The target was the polymerase beta nucleotidyltransferase domain-containing protein from Pseudomonas.

Target sequence: MKKLDITIIKNAQRETAKLEFDRATSTLSIAFADGTQKTYSDIDIYVCFGLLRRDFNEVTFLCKGSKVNVYPSAMASQMSSGLVAYEVTMGEPDAKLVRIFDYEENNLTNDINEQIVYRNKWAESLQSH

Starting nanobody, numbered sequentially along the chain: QVQLVESGGGMVQPGGSLRLSCAASGFTLSPYYESWVRRAPGKGPEWVSYISPDGNMTLYADSVKGRFTISRDNAKNTLYLQMNSLKPEDTALYYCARTRPFTEGIIYWGQGTQVTVSS

Here is the predicted structure of the unmutated complex.
């Protein structure tokens, strides 16, 4: 079980939310400053974070895992339980591994489907036209 | 002209340690993701460890986490795998490999170095 703090924007205010996760069980829990708590289990922690973001779609999660262009490969999911994922750039076959809970302010989404669509467009952009 | 050459394998008792090296020639390691892959007798290839170009991101299979450490020295163009607390199930042919990010296809393999853990 690992613990860490993340920065969120809730009601137009920055605050700290507390995360706990267990990669062996692929379980992610969040505790908000107001005492609200939620727990998710799924195939990996990246997907758990997607479910969390969907449930709290009024909150902005200032994390690299929330970026539209961040998605885990099969290896990153298997070897890190999705705690590490690739940041991709359209048209560029090289990609950078990032930690999904590291701080980020830009290009964020609470909709994991946007991230899937972006990944698919990225894969298309590497093919000859 | 591109080569990856593994070394440092051998026979060791359970609980022992070995340090594998992978020397690259014909290209530099620094712009590429590198990995260690192993093939145990009667098994297919297994990802052991993975390292980013700058060395700041490392990943491990659960079976080796806490016992193995991947590192790179970009100035020496060399990849390393420190293996501690070795077990008989670690017996395998160990390859260093250059892999494509995201798709994880292997671009280049070394010849492999044998690690045998037995009493």
């Amino acid at each position: 079980m690992k613990k860490l703090d993340i920065t969120i924007i809730k009601n137009a205010q920055r605050e700290t939310a507390k995360l706990e996760f267990d990669r062996a069980t692929s379980t992610l829990s969040i505790a908000f400053a107001d005492g609200t708590q939620k727990t998710y289990s799924d195939i990996d922690i990246y997907v758990c974070f997607g479910l969390l973001r969907r449930d709290f779609n009024e909150v902005t999660f200032l994390c690299k895992g929330s970026k539209v262009n961040v998605y885990p490969s099969a290896m990153a999911s298997q070897m890190s339980s999705g705690l590490v994922a690739y940041e991709v750039t359209m048209g560029e076959p090289d990609a950078k591994l990032v930690r999904i809970f590291d701080y980020e302010e830009n290009n964020l989404t609470n909709d994991i489907n946007e991230q899937i669509v972006y990944r698919n467009k990225w894969a298309e952009s590497l093919q000859s036209h | 002209q591109v080569q990856l050459v593994e070394s440092g394998g051998g026979m060791v008792q359970p609980g022992g340690s070995l340090r594998l090296s992978c020397a690259a020639s014909g290209f530099t390691l620094s712009p590429y993701y590198e990995s260690w892959v192993r093939r145990a007798p009667g098994k297919g290839p297994e990802w052991v460890s993975y390292i980013s170009p700058d060395g700041n991101m490392t990943l491990y299979a659960d079976s080796v986490k806490g016992r193995f450490t991947i590192s790179r020295d970009n100035a020496k163009n060399t990849l390393y795998l420190q293996m501690n607390s070795l077990k008989p199930e670690d017996t395998a042919l160990y390859y260093c490999a250059r892999t494509r990010p995201f798709t994880e296809g292997i671009i280049y393999w070394g010849q492999g170095t044998q690690v045998t853990v037995s009493s």

All structures and binding changes described here were computed predictions, not measurements.

## Variant 1: positions 33, 57 and 102

The binder's mutations were Y to V at position 33 in CDR1, M to V at position 57 in CDR2, and F to Y at position 102 in CDR3. Y33 had rested against target Y86 and L97 and hydrogen-bonded to the backbone of A95 and L97. M57 had covered target strand residues V84, L97, V98 and R99. F102 had sat among target Y71, P72, S73, Y86, V88, R119 and W122, with a backbone hydrogen bond to Y86.

Together, the mutations were expected to weaken binding, and the starting design remained the running best. The variant could not be placed reliably on the target. The short valines may have left the target's strands less well covered, but no mutation could be blamed individually.

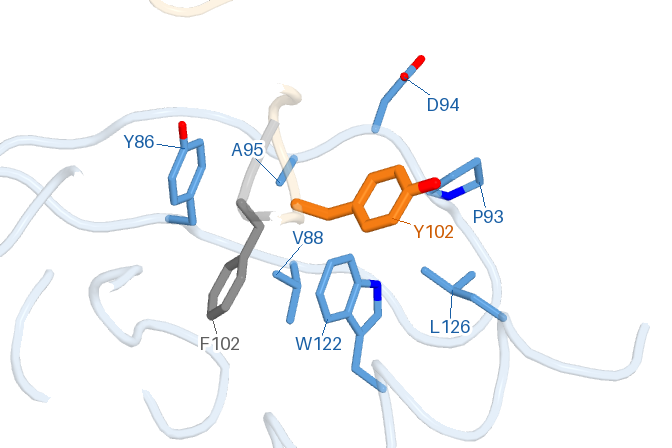
F to Y at position 102, with the old side chain in gray, the new one in orange, and target residues including Y86, V88 and W122 in blue. Dashes in these pictures mark polar contacts in a single prediction; the text follows the consensus of the predictions, so the two can differ.

## Variant 2: positions 59, 102 and 104

This variant combined L to F at position 59, F to Y at position 102, and E to V at position 104. L59, in CDR2, had touched target M75, M79 and V84, while F102 had occupied the pocket around target Y86 and W122. E104, in CDR3, had leaned on target M75 and hydrogen-bonded to its backbone and to S73.

Predicted affinity showed a steep decline from the running best. No dependable binding geometry emerged. Valine could not have made glutamate's side-chain hydrogen bonds, and a ring may have suited position 59 poorly, though these effects were not separated.

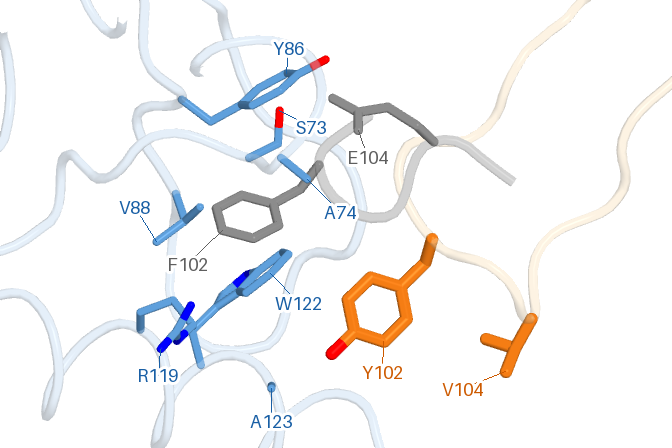
F to Y at position 102 and E to V at position 104, overlaid on the earlier design's pose near target S73, Y86 and W122.

## Variant 3: positions 33 and 101

The mutations were Y to F at position 33 and P to R at position 101. Y33 had hydrogen-bonded to the target backbone at A95 and L97, and P101, in CDR3, had lain against target Y86 and D94.

In the prediction, this pair within the binding region disfavored binding to the target. The modelled complex was too uncertain to show new contacts. Loss of the tyrosine hydroxyl was one plausible cause, and replacement of a compact, rigid proline with a long, charged side chain was another.

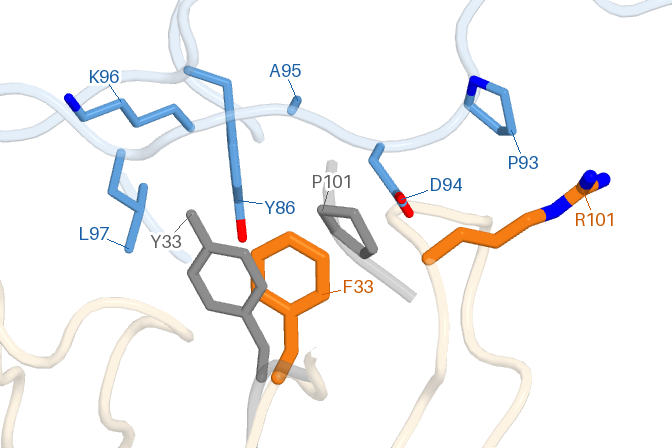
P to R at position 101 and Y to F at position 33, superimposed on the earlier design's pose beside target Y86, D94, A95 and L97.

## Variant 4: positions 59 and 102

L to Y at position 59 was paired with F to M at position 102. L59 had met the nonpolar patch of target M75, M79 and V84, and F102 had nestled among residues including target Y71, Y86 and W122.

When binding to the target was modelled, the result was a loss relative to the running best. The binder's placement was unresolved. Flexible methionine may have filled an aromatic pocket less well than a flat ring, while tyrosine may have been too bulky or polar for the leucine's site.

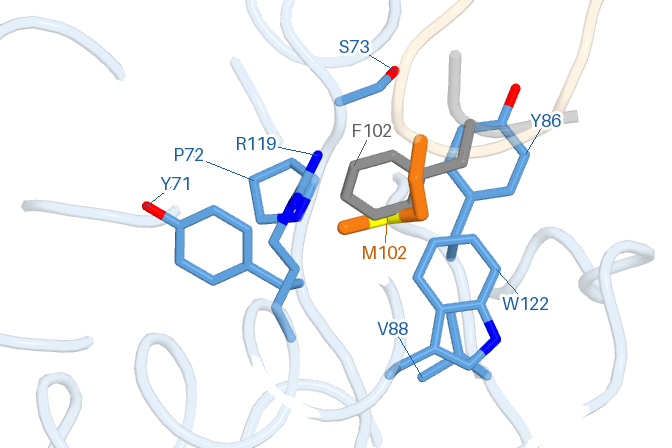
F to M at position 102 among target Y71, Y86, R119 and W122.

## Variant 5: positions 56 and 57

CDR2 received N to D at position 56 and M to I at position 57. N56 had only grazed target R99, whereas M57 had lain across target V84, L97, V98 and R99.

The variant's predicted binding outperformed the running best, and both mutations were carried forward. D56 formed a salt bridge and a backbone hydrogen bond with target R99, and I57 kept the methionine's partners. Pairing a negative charge with the arginine was the likeliest explanation, although the less flexible isoleucine could also have contributed.

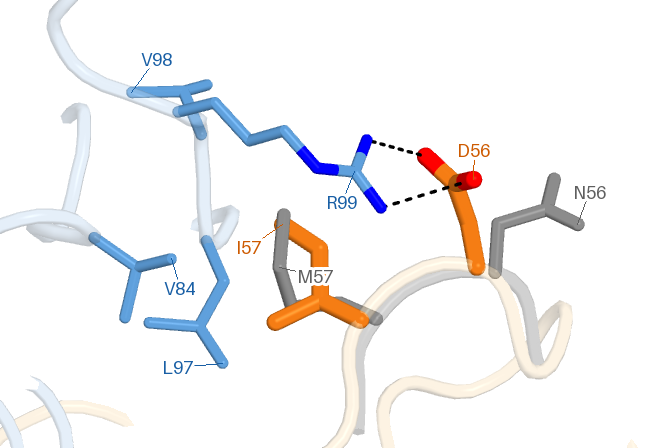
M to I at position 57 and N to D at position 56, with target V84, L97, V98 and R99.

## Variant 6: positions 101 and 102

CDR3 received P to R at position 101 and F to N at position 102. In the running best, P101 had touched target Y86, D94 and A95, and F102 had filled the neighboring pocket lined by target Y86 and W122.

The pair was expected to weaken binding greatly. The prediction did not settle on a trustworthy complex. Small, polar asparagine probably could not replace the ring's broad packing surface, and removing proline may also have loosened the loop.

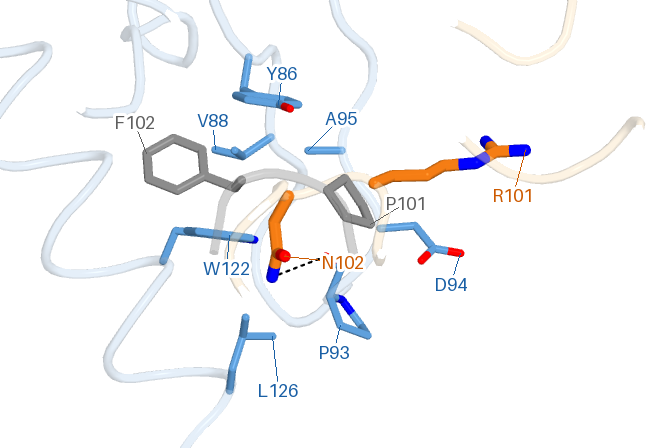
F to N at position 102 and P to R at position 101, near target Y86, V88, D94 and W122.

## Variant 7: position 59

The only mutation was L to T at position 59. The leucine had bridged M79 on a target helix and V84 on a target strand.

Computed affinity fell far below that of the running best. New contacts could not be assigned with confidence, but the loss belonged to this mutation alone. Threonine, being shorter and more polar, probably failed to cover the hydrophobic patch.

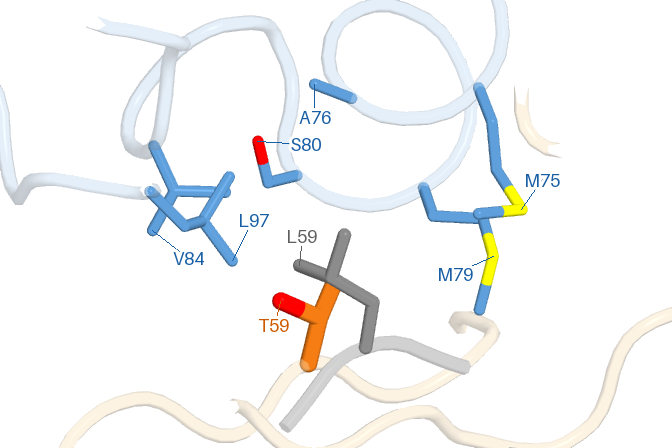
L to T at position 59, with target M75, M79, S80 and V84.

## Variant 8: positions 33, 50 and 104

This variant carried Y to I at position 33, Y to W at position 50, and E to N at position 104. Y33 had bonded to the backbone of target A95 and L97. Y50, in CDR2, had touched target M75 and L97 and hydrogen-bonded to Y86. E104 had hydrogen-bonded to target S73 and rested on M75.

These changes in the binding region were predicted to disfavor binding strongly. No reliable arrangement of the two proteins was obtained. Isoleucine's lack of a hydroxyl, tryptophan's bulk and asparagine's shorter reach were all possible contributors.

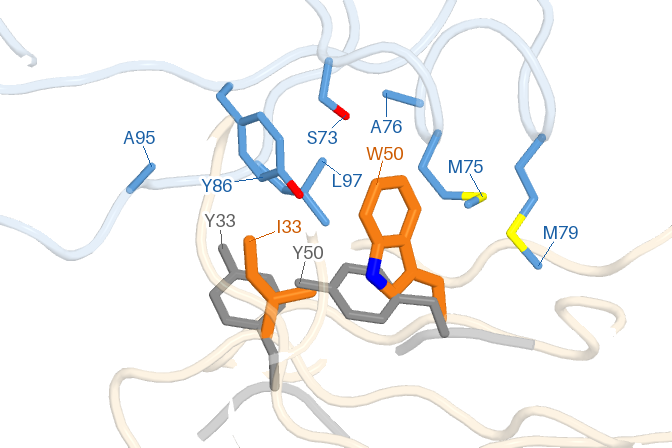
Y to W at position 50 and Y to I at position 33, beside target M75, Y86, A95 and L97.

## Variant 9: positions 33 and 104

The mutations were Y to K at position 33 and E to R at position 104. The Y33 ring had lain against target Y86 and L97, and E104 had engaged target S73 and M75.

Modelling of binding to the target gave a large loss relative to the running best. The binder's position was uncertain. Lysine probably could not reproduce tyrosine's combination of ring packing and hydrogen bonding, and arginine put a positive hydrogen-bond donor where a negative acceptor had been. Either change could have been enough.

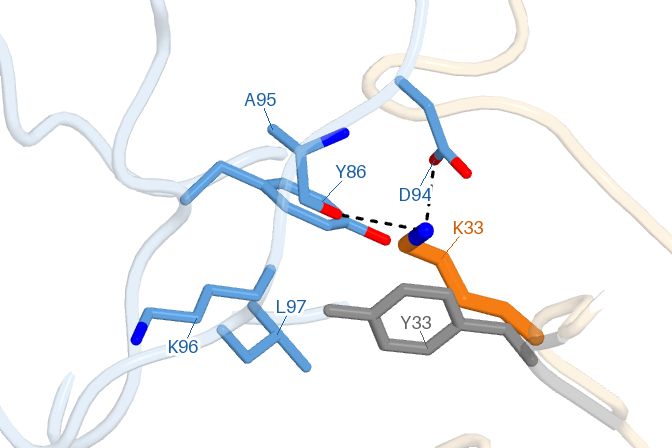
Y to K at position 33, with target Y86, A95, K96 and L97.

## Variant 10: position 34

CDR1 received E to M at position 34. The glutamate had made no consistent contact with the target.

This variant outperformed the running best in predicted binding, and the mutation was kept. M34 had no steady target partner either, so contacts did not explain the gain. This position usually points into a nanobody's core, where methionine may have fitted better than a charged residue and helped support the adjacent binder Y33.

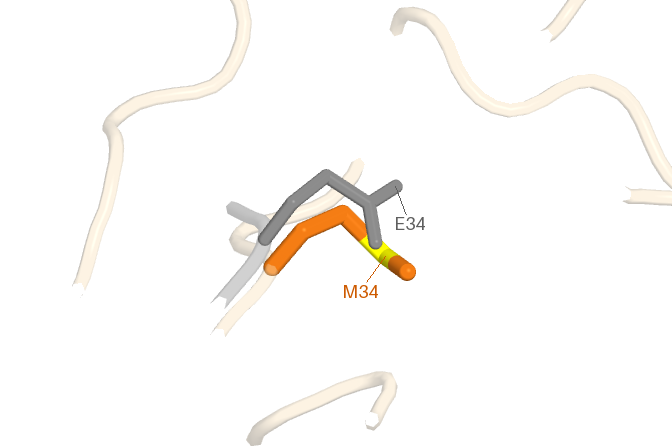
E to M at position 34, with no target residue near enough to be drawn.

## Variant 11: positions 56 and 59

D to P at position 56 came with L to D at position 59. D56 had held target R99 through a salt bridge and a backbone hydrogen bond, and L59 had covered target M79 and V84.

The combination was expected to weaken binding severely. The model offered no credible view of the new contacts. Proline removed the charge facing the arginine and may have distorted CDR2, while aspartate would have been costly to bury against a nonpolar patch.

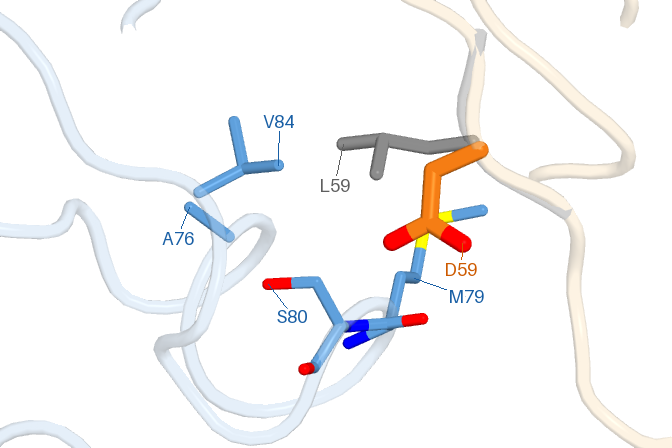
L to D at position 59, placed on the earlier design's pose near target A76, M79, S80 and V84.

## Variant 12: position 58

The mutation was T to A at position 58. Although it lay between the binder's contact residues I57 and L59, the threonine had no lasting contact with the target.

Predicted affinity showed no real departure from the running best, which stayed as it was. A58 did not engage the target either. The side chain probably pointed away from the interface, making its size of little consequence.

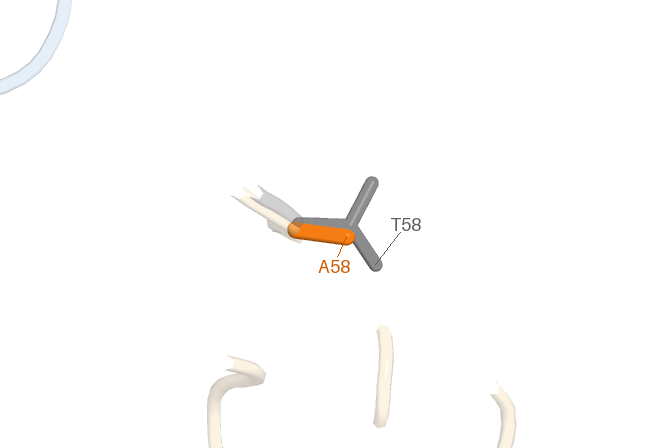
T to A at position 58, with no target residue within drawing range.

## Variant 13: position 105

CDR3 received G to T at position 105. The glycine had not touched the target in any consistent way.

The mutation was predicted to favor binding and became part of the running best. T105 gained no stable contact that would account for this. Threonine allows fewer backbone shapes than glycine, so it may have steadied the loop carrying binder F102 and E104.

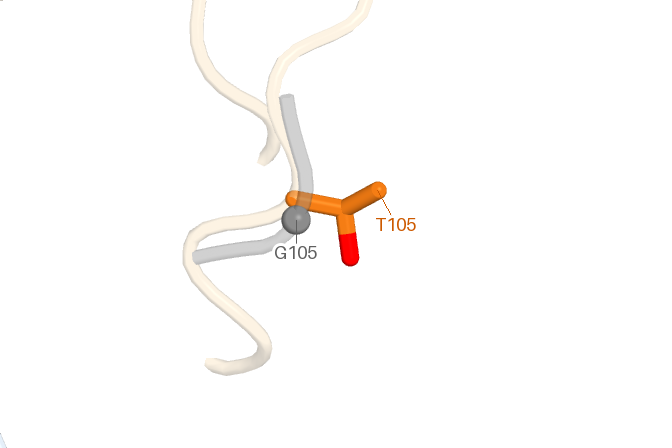
G to T at position 105, with no target residue close enough to appear.

## Variant 14: position 102

F to Y at position 102 was tried alone. The phenylalanine had contacted target Y71, P72, S73, Y86, V88, R119 and W122.

The computed result for binding was approximate parity with the running best, so F102 stayed. Y102 kept the backbone hydrogen bond to target Y86 and added hydrogen bonds to R119 and the backbone of P72, but no longer packed against Y71 or V88. The polar gains seemed to offset the lost packing. This suggested that the accompanying mutations had driven the losses in variants 1 and 2, although those had a different background.

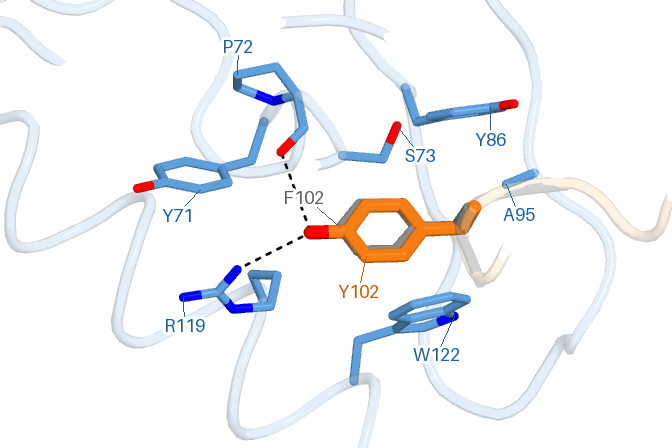
F to Y at position 102, surrounded by target Y71, P72, Y86, R119 and W122.

## Variant 15: positions 50, 58 and 107

This variant combined Y to F at position 50, T to A at position 58, and I to E at position 107. Y50 had packed against target M75 and L97 and hydrogen-bonded to Y86. Neither T58 nor the CDR3 residue I107 had a regular target partner.

Its modelled binding surpassed the running best, and all three mutations were carried forward. F50 retained the packing without the hydrogen bond, A58 and E107 made no steady contacts, and binder L59 lost a contact with target S80. None of this explained the gain, and no single mutation could be credited. The hydroxyl at position 50 did appear dispensable in this setting.

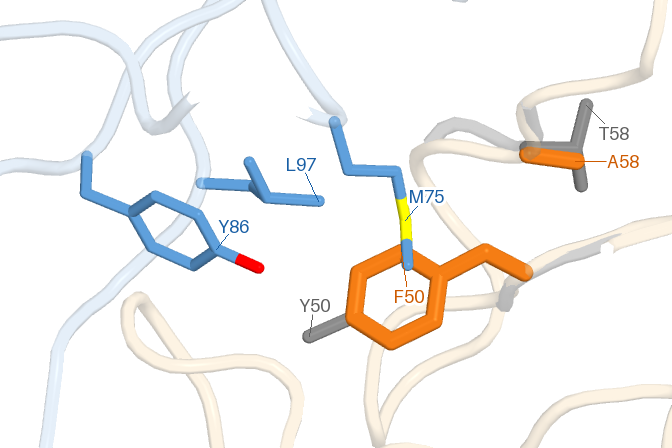
Y to F at position 50 and T to A at position 58, with target M75, Y86 and L97.

## Variant 16: positions 33 and 102

The mutations were Y to F at position 33 and F to L at position 102. Y33 had hydrogen-bonded to the backbone of target A95 and L97, and F102 had reached across its pocket to target Y71, P72 and V88.

The pair was expected to weaken binding sharply. F33 touched target Y86, A95 and L97 but lost the hydrogen bonds. L102 still met target S73, Y86, R119 and W122, but lost Y71, P72, V88 and the backbone bond to Y86. Binder E104 gained packing against target S73 and a hydrogen bond to the M75 backbone, which apparently could not make up for a missing hydroxyl and an underfilled pocket.

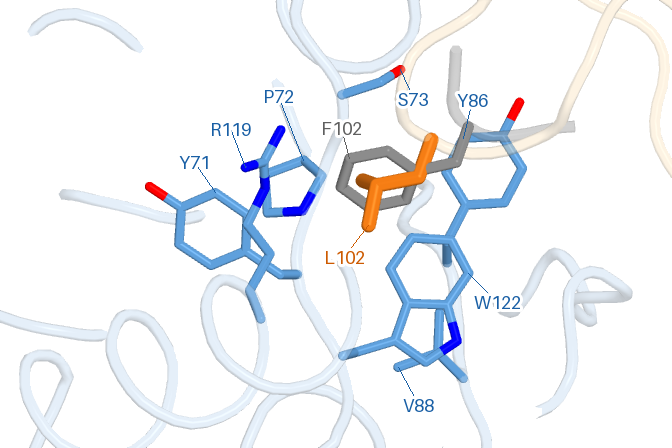
F to L at position 102 among target Y71, P72, Y86, V88 and W122.

## Variant 17: position 104

The sole mutation was E to Y at position 104. In the running best, the glutamate had hydrogen-bonded to target S73 and Y86 and lain against M75.

Predicted affinity dropped steeply from the running best, and the binder could not be positioned with any certainty. The site probably suited a slender side chain whose carboxylate could accept hydrogen bonds from the target's hydroxyls. That reading also fitted the earlier variants containing valine, asparagine or arginine here.

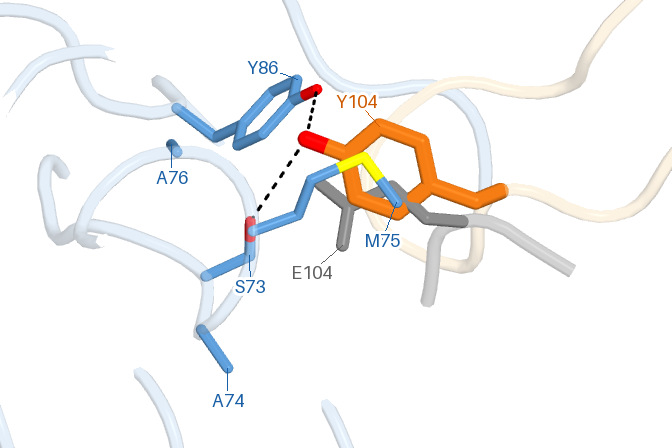
E to Y at position 104, near target S73, M75 and Y86.

## Variant 18: position 59

L to F at position 59 was tried by itself. The leucine had rested on target M79 and V84.

The mutation disfavored binding in the prediction and was not kept. F59 touched target M75, A76, M79, V84 and L97, and binder framework residue K65 came to pack against target R23. The wider contact did not by itself explain the loss. The ring may have crowded the helix or shifted the binder, pressing the positively charged lysine and arginine together.

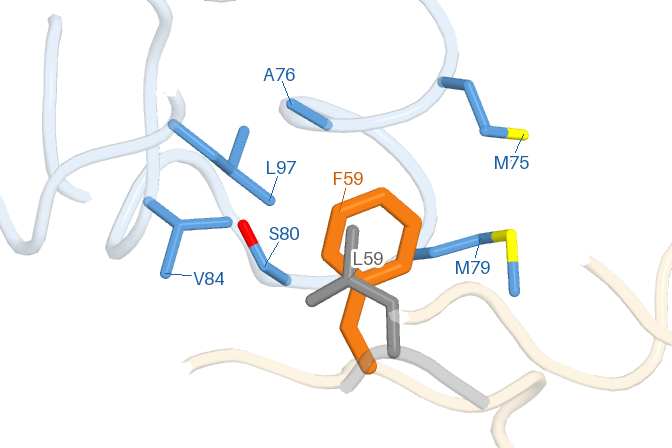
L to F at position 59, with target M75, A76, M79, V84 and L97.

## The overall best

Variant 15 was the overall best, with a confidently modelled interface and far better predicted binding than the start. It carried E to M at position 34, Y to F at position 50, N to D at position 56, M to I at position 57, T to A at position 58, G to T at position 105, and I to E at position 107.

Final sequence: QVQLVESGGGMVQPGGSLRLSCAASGFTLSPYYMSWVRRAPGKGPEWVSFISPDGDIALYADSVKGRFTISRDNAKNTLYLQMNSLKPEDTALYYCARTRPFTETIEYWGQGTQVTVSS

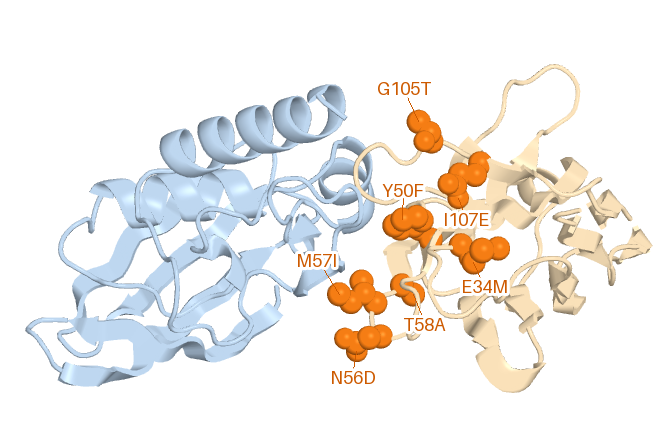
The whole final complex, with the target in pale blue, the binder in pale orange, and side chains that differ from the start as orange spheres.

## What the predictions favored

The predictions favored a binder that gathered rings around target Y86 and L97. Tyrosine at position 33 supplied both packing and hydrogen bonds to the target backbone, with proline at 101 nearby and phenylalanine sufficient at 50. Position 102 suited an aromatic ring in the pocket by target W122, where phenylalanine and tyrosine fared about equally.

Around that center, the preferred design had aspartate at 56 facing target R99, isoleucine at 57 on the strands, leucine at 59 on target M79 and V84, and glutamate at 104 reaching target S73 and Y86. Methionine at 34 and threonine at 105 each improved predicted binding without steady target contact, possibly by supporting the loops.

The clearest things to avoid were a small polar residue or a bulky ring at 59, and tyrosine in place of glutamate at 104. Replacing binder Y33 or P101, or putting a nonaromatic residue at 102, also went with weaker predicted binding every time, although those mutations were only tried in combinations.